# Editing a minibinder against an OsmC family protein

Target, an OsmC family protein from Bacteroidota: MTVNLQRLDDSFHLQATNENGRTVETDAGPATGGHDAGMRPMQVLLSAVGGCSSIDVIMLLQKQRQDLKDIRIAVTGTRRDEEPRIFTAIHVAYTLVGDIDEKKAERACRLSMEKMCSVSLMLKAGGVEITWDYKVVGE

Starting minibinder, 63 residues: NIFKGMSKELKKLDREEERELRKLERRLKRAKSKRDKERVEEEMDEVEEKYFIKMMRIVKSKQ

Here is the predicted structure of the unmutated complex.
């Protein structure tokens, strides 16, 4: 798997392109000389946690015939004070919209975070504390 | 269904799971106590978890 990055300005705004032509853009903030024209690299990492886990959760709930109408995920990272300010903890909060059994909702999130989500498992293996919670809401 | 158009490997796993769950469903119908029903339901959960992990490993190997 390869992504290629190309600089879009004379500073820190880059575009990443995958082998299928899909893109993500990153930038730095003004304090670092960036233009805030894309996500911070650390925000892209948090997005990858949510994106990877959503695949597991959506697929399991659909396999179990749950009527999932929408999924919303808030991913929050805690950075240490010492440079480099890596994430020490990440919390994943799922909102599962639809007619979904509570036991099946819990299992989907748990199986993703404990067994299936490559991004969260890599971060956990690197020493990041991963926590999660969920809620089921109606439309 | 997001499993529509499944590969031969995924279809095989789905059939294996259906067979295991059908056996447990028959046991659940015959179970007479709350404790026995809960035990069978726990076994069904374990089967579902086992097959989901196997199927997702195949799905992710194609990414």
């Amino acid at each position: 798997m390869t992504v290629n990055l190309q600089r879009l300005d004379d500073s820190f705004h880059l575009q990443a392109t995958n082998e299928n032509g899909r893109t993500v853009e990153t930038d730095a903030g003004p304090a670092t000389g960036g233009h805030d024209a894309g996500m911070r690299p650390m925000q892209v990492l948090l997005s990858a946690v949510g994106g990877c886990s959503s695949i597991d959760v959506i697929m399991l709930l659909q396999k179990q015939r749950q009527d999932l109408k929408d999924i919303r995920i808030a991913v929050t990272g805690t950075r240490r004070d010492e440079e480099p300010r890596i994430f020490t903890a990440i919390h994943v909060a799922y909102t599962l919209v639809g007619d979904i059994d509570e036991k099946k909702a819990e299992r989907a999130c748990r199986l993703s975070m404990e067994k299936m989500c490559s991004v969260s498992l890599m971060l956990k293996a690197g020493g990041v504390e991963i926590t999660w919670d969920y809620k089921v809401v109606g439309e | 269904n997001i499993f529509k158009g499944m590969s031969k490997e995924l279809k095989k796993l789905d059939r294996e799971e259906e067979r295991e769950l059908r056996k447990l469903e028959r046991r659940l119908k015959r179970a007479k106590s709350k404790r026995d029903k809960e035990r069978v339901e726990e076994e069904m959960d374990e089967v579902e978890e086992k097959y989901f992990i196997k199927m997702m490993r195949i799905v992710k190997s194609k990414q």

The site is mostly helical. Target Met59, Leu60, Leu111 and Met116 offer hydrophobic surface, alongside acidic Asp56, polar Gln62 and Gln64, and basic residues including Lys63, Arg65, Lys103, Arg107, Arg110 and Lys115. The binder meets it mainly through helix 2, with further contacts from helix 1 and the N-terminal loop.

All structures and binding effects here are computed, not measured. Each variant is built on the parent sequence, meaning the best design so far, and compared with it.

## 1. E17Q, D45W, E48W, M56F

The predicted effect of these edits is reduced target engagement. In the parent sequence, binder Glu17, Asp45 and Glu48 form salt bridges with basic target residues, and binder Met56 lies against target Met59 and Met116. The variant cannot be placed reliably, so its contacts are unknown. Removing negative charge opposite a basic surface is a plausible cost.

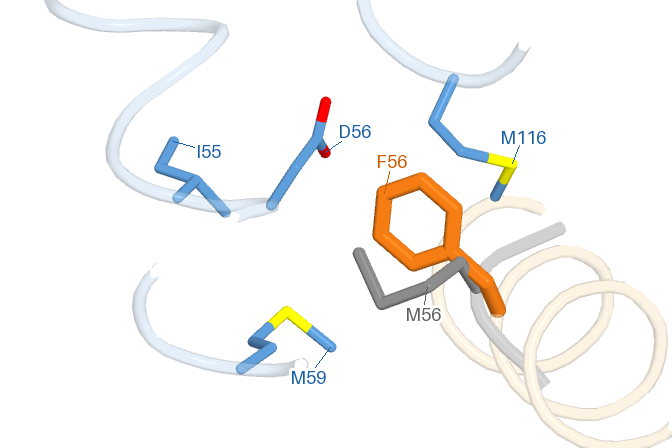
Close-up of M56F, with the old side chain gray, the new one orange, and target Ile55, Asp56, Met59 and Met116 blue. Each close-up shows one of several predicted models, with close polar atoms joined by dashes; the description keeps to bonds found in a majority of the models.

## 2. I2V, E17F, F52Y, K60G

Modelled binding strength for this variant seems lower than for the parent sequence. The edits remove the charges that paired binder Glu17 with target Lys63 and binder Lys60 with target Asp56, and alter side chains that rested on target Met59. Again no dependable pose emerges, so the loss cannot be traced to one edit.

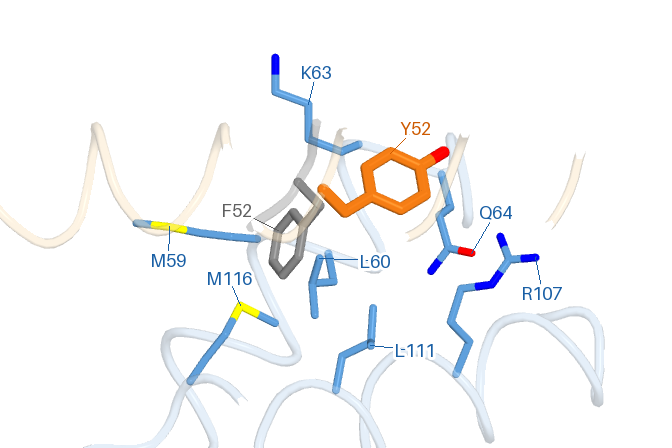
F52Y is shown with target Met59, Leu60, Lys63, Arg107 and Leu111.

## 3. N1D, F52Y

When you put N1D and F52Y into the binder, predicted affinity holds, and the parent sequence stays. Binder residue 1 hardly engages the target in either form. Binder Tyr52 keeps the packing against target Met59 and Leu60, spreads over more of the site and hydrogen bonds to target Asp56. Elsewhere salt bridges form and break, with binder Lys60 losing its link to target Asp56, so gains and losses may cancel.

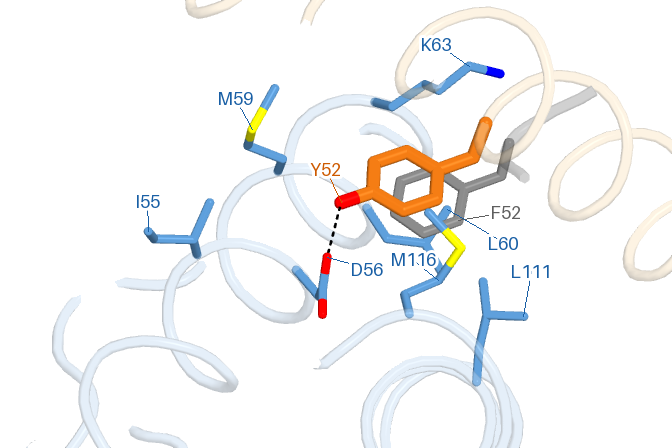
F52Y is shown with target Asp56, Met59, Leu60, Lys63, Leu111 and Met116.

## 4. F3W, F52D

Together, these edits seem to help predicted binding, and both are carried forward. Where binder Phe52 rested on target Met59 and Leu60, Asp52 still touches Leu60, forms salt bridges with target Lys63 and Arg107, and hydrogen bonds to target Gln64. A carboxylate appears to suit this position because basic side chains lie within reach. In the loop, binder Trp3 hydrogen bonds to the backbone of target Met59, which phenylalanine's side chain cannot do. Either edit may supply the gain.

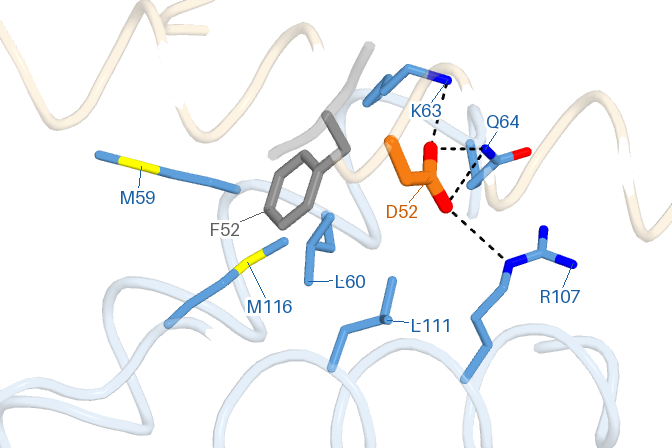
F52D is shown with target Leu60, Lys63, Gln64 and Arg107.

## 5. E49K, K60R

Computed target engagement is greatly reduced by this pair. In the parent sequence, binder Glu49 pairs with target Arg110 and lies against Arg107 and Leu111; lysine keeps only the Leu111 contact. Binder Arg60 preserves the salt bridge to target Asp56 but loses the packing and backbone hydrogen bond with target Met116. Reversing a charge beside arginines is the likelier penalty, though it is not isolated.

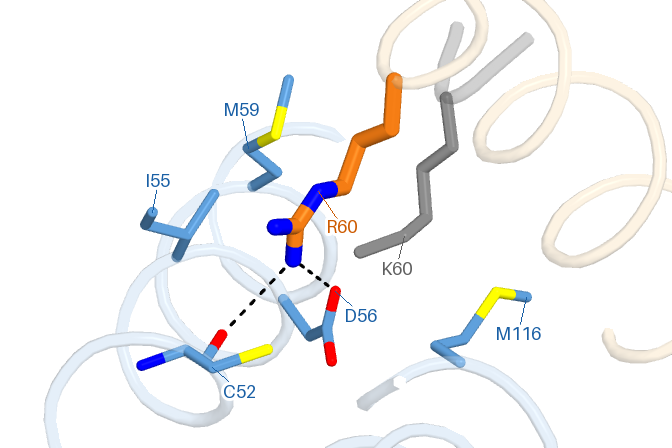
K60R is shown with target Asp56, Met59 and Met116.

## 6. E49N, D52E

Predicted binding for this variant seems weaker than for the parent sequence. Neutral binder Asn49 loses contact with target Arg110 and Leu111. The longer binder Glu52 packs more widely and keeps its links to target Arg107 and Gln64, but no longer forms a salt bridge with Lys63. Binder Trp3 also loses its hydrogen bond. Extra packing apparently does not repay these polar losses.

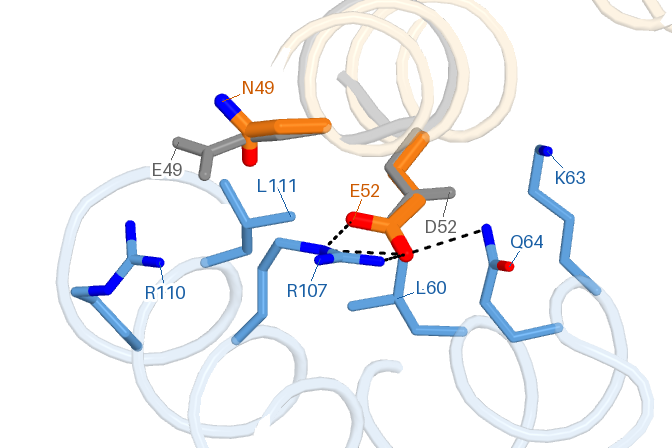
D52E and E49N are shown with target Lys63, Gln64, Arg107, Arg110 and Leu111.

## 7. I2F, K37R, M55F, K62E

With these edits in the binder, predicted affinity rises, and all four enter the parent sequence. Binder Ile2 touched only target Met59, whereas Phe2 also reaches target Gln62 and Lys63. Binder Met55 only grazed target Lys63, whereas Phe55 settles against it and target Met59. Binder Trp3 loses its hydrogen bond but now meets target Arg65, which also pairs with binder Asp14. Binder residues 37 and 62 make no lasting contact, so the broader aromatic surfaces are the likelier source of the gain.

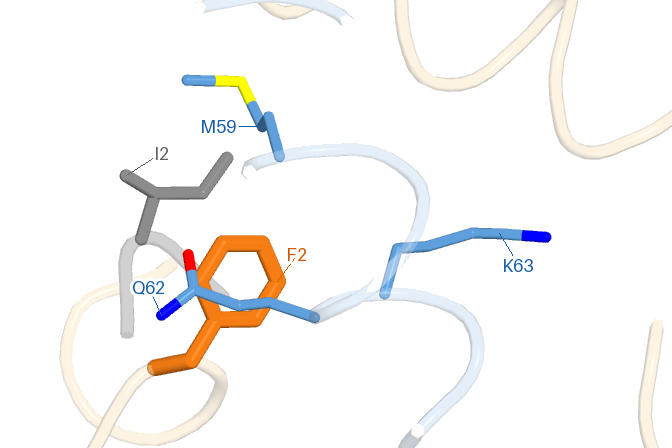
I2F is shown with target Met59, Gln62 and Lys63, with the old binder laid onto the new pose.

## 8. K8P, K60Y

This pair seems not to matter for computed binding and is not kept. Binder residue 8 stays off the interface. Binder Tyr60 replaces lysine's salt bridge to target Asp56 with a hydrogen bond and gives up the contacts with target Met116, which suggests that those contacts are dispensable here.

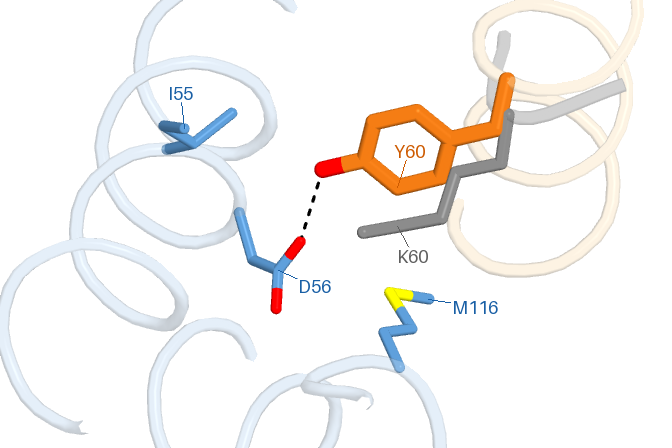
K60Y is shown with target Ile55, Asp56 and Met116.

## 9. Y51D, K60R

The modelled effect of Y51D with K60R is reduced engagement. Binder Tyr51 only brushed target Lys63, and Asp51 forms a salt bridge with it. However, binder Glu17 loses its own bridge to that lysine, so the acids may compete for one partner. Binder Arg60 still pairs with target Asp56, but both it and binder Ile53 lose contact with target Met116.

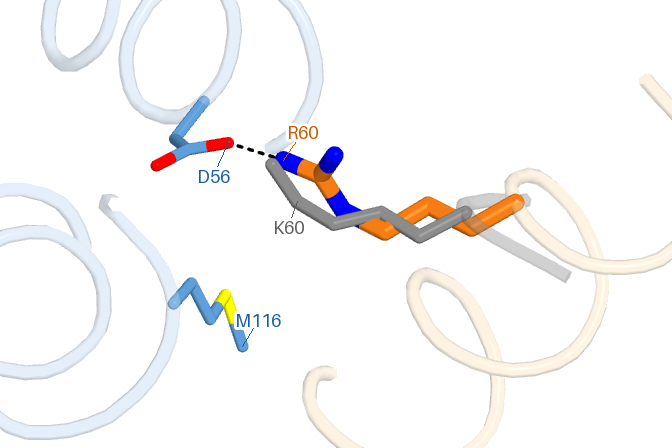
K60R is shown with target Asp56 and Met116.

## 10. W3Q, D52T

Expected binding strength for this variant seems far lower than for the parent sequence. Binder Thr52 touches target Leu60, Arg107 and Leu111, but lacks aspartate's salt bridges and its hydrogen bond to target Gln64. Binder Gln3 only skims target Lys63 and Arg65, where tryptophan packed. Losing the charge and losing the ring probably both contribute.

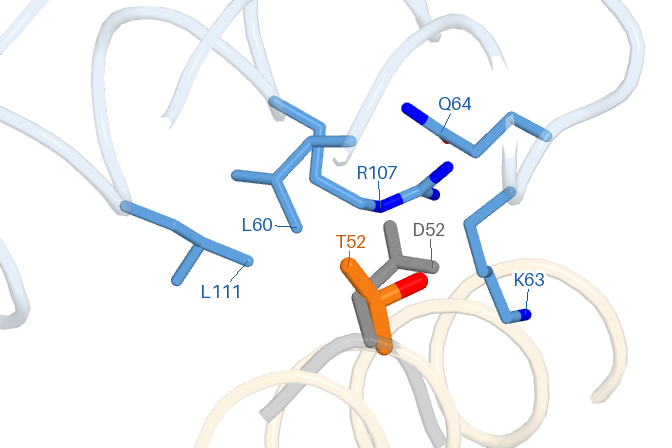
D52T is shown with target Leu60, Lys63, Gln64, Arg107 and Leu111.

## 11. F2I, W3F, D52F, E62K

When you restore these four starting residues, predicted affinity falls sharply. Binder Phe52 lies against target Leu60 and Leu111 without any of aspartate's polar links. In the binder loop, Ile2 no longer reaches target Lys63, and Phe3 misses target Arg65, which also loses its bridge to binder Asp14. Binder residue 62 remains out of contact. The result fits a preference for charge at 52 and larger loop side chains, without separating them.

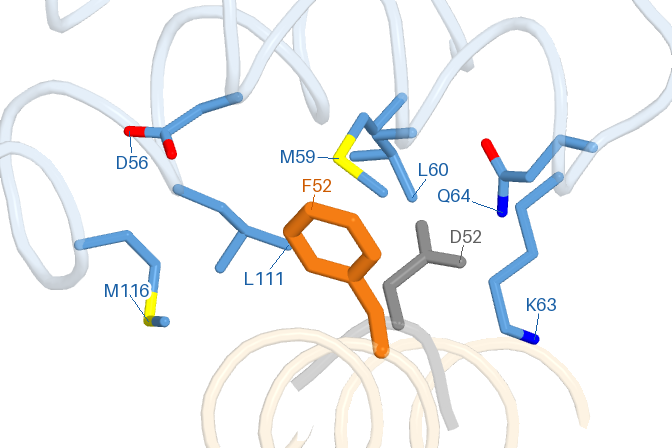
D52F is shown with target Leu60, Lys63, Gln64 and Leu111.

## 12. D14G, Y51S, I53Y, M56W

These edits seem to hurt predicted binding badly. Binder Met56 fitted among target Asp56, Met59, Leu60 and Met116, but tryptophan retains only Met116. Binder Tyr53 keeps target Lys115 while losing Leu111 and Met116. Both larger side chains thus touch less, perhaps because they cannot fit. Binder Gly14 also forfeits the bridge to target Arg65, and a new hydrogen bond from binder Ser51 to target Lys63 apparently cannot compensate.

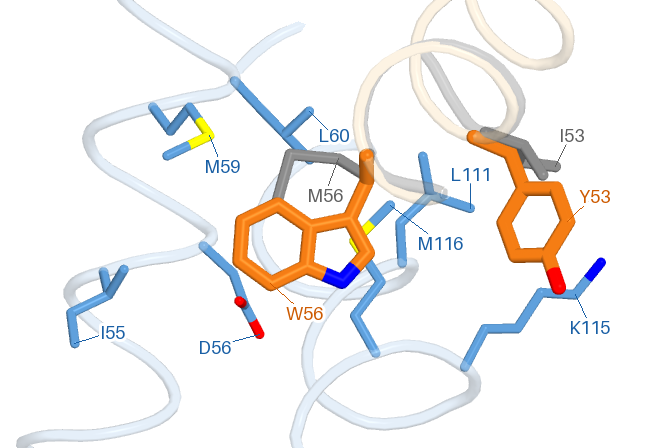
M56W and I53Y are shown with target Met59, Leu60, Leu111, Lys115 and Met116.

## 13. F2S, E48A

Predicted engagement with these edits is reduced relative to the parent sequence. Binder Ser2 only grazes target Gln62, leaving the surface that phenylalanine covered, and binder Ala48 cannot keep glutamate's salt bridge to target Arg107. Either loss could explain the decline.

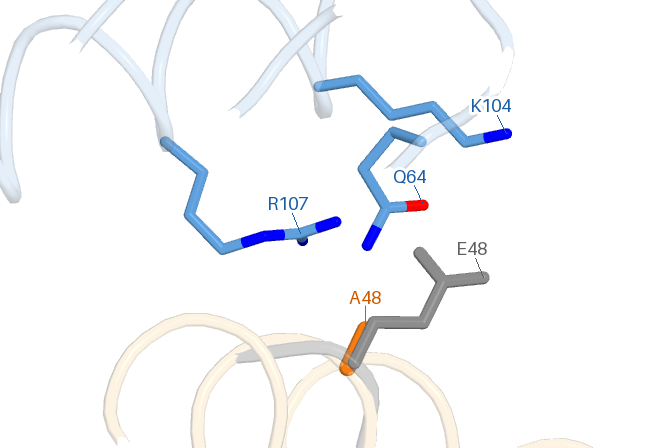
E48A is shown with target Gln64, Lys104 and Arg107.

## 14. E17D, E49I, F55S, M56L

Computed binding strength for this variant seems much lower than for the parent sequence. Binder Asp17 and Leu56 keep their predecessors' partners. Binder Ile49, however, loses target Arg110 and Leu111, and binder Ser55 loses target Met59. The unedited binder Asp52 also drops its bridge to target Arg107. The contacts point toward positions 49 and 55, with effects that may spread to their neighbors.

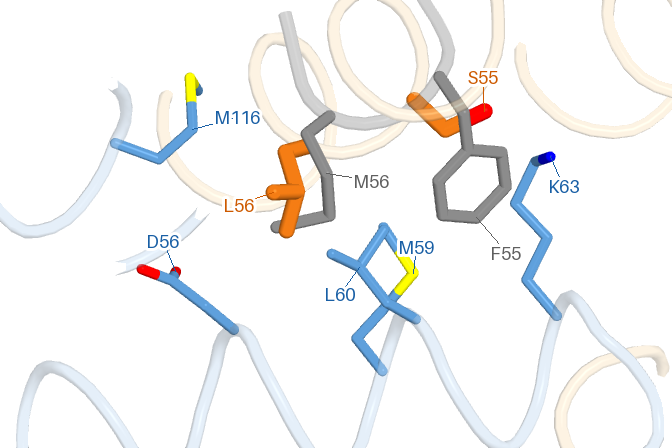
M56L and F55S are shown with target Asp56, Met59, Leu60, Lys63 and Met116.

## 15. E49S, M56S

When both serines go into the binder, modelled affinity falls steeply. Binder Ser49 hydrogen bonds to target Arg107 but has no bridge to Arg110. Binder Ser56 retains only target Met116 from methionine's partners, probably being too short and polar to cover the hydrophobic surface. Binder Asp52 again loses its bridge to target Arg107.

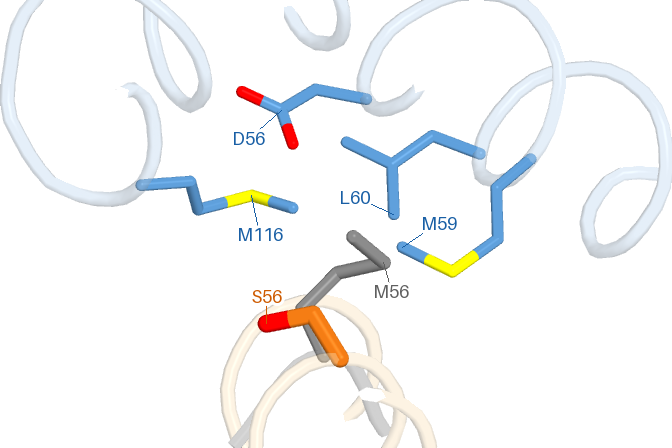
M56S is shown with target Asp56, Met59, Leu60 and Met116.

## 16. L10A, E18Q

This pair seems to help predicted binding and is carried forward. Neither helix 1 position held a stable contact before; now binder Ala10 still has none, and binder Gln18 just brushes target Arg65. Binder Glu17 gains a hydrogen bond to target Gln64, while some packing on target Gln64 and Met116 disappears. These contacts do not clearly explain the improvement.

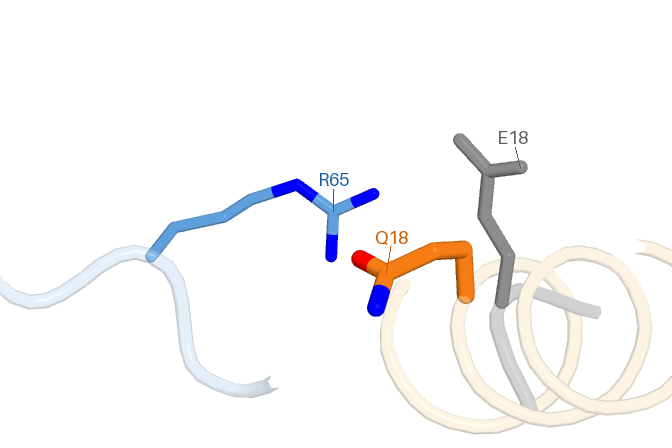
E18Q is shown with target Arg65.

## The resulting design

Variant 16 is the best overall, with predicted binding far better than the starting design's. It carries I2F, F3W, L10A, E18Q, K37R, F52D, M55F and K62E.

Final sequence: NFWKGMSKEAKKLDREEQRELRKLERRLKRAKSKRDRERVEEEMDEVEEKYDIKFMRIVKSEQ

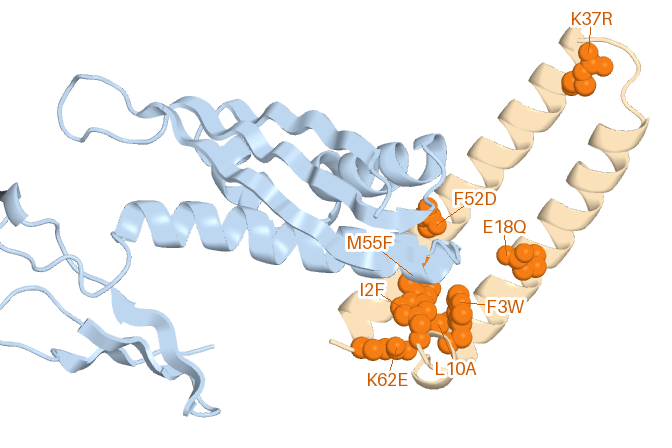
The whole final complex shows the target in pale blue, the binder in pale orange, and side chains that differ from the start as orange spheres.

## What this target wants

Every variant combines edits, so preferences at single positions are inferences. The predictions favor an acidic face on binder helix 2. At its center, Asp52 links target Lys63, Arg107 and Gln64, while binder Glu49 pairs with target Arg110. Binder Asp14, Glu17, Asp45 and Glu48 extend this pattern to target Arg65, Lys63, Lys103 and Arg107, respectively.

They also favor aromatic side chains at binder positions 2, 3 and 55, covering the target stretch from Met59 to Arg65, and medium-sized hydrophobic ones at 53 and 56, against target Leu111, Leu60 and Met116. Binder position 60 appears to accept lysine or tyrosine as a partner for target Asp56, whereas both variants with arginine there fare worse.

The predictions disfavor variants that neutralize or reverse the charge at binder position 49, replace Asp52 even with glutamate, shrink the aromatics, crowd positions 53 and 56 with large rings, or cut 56 down to serine. An added salt bridge is not expected to help if it merely displaces an existing one.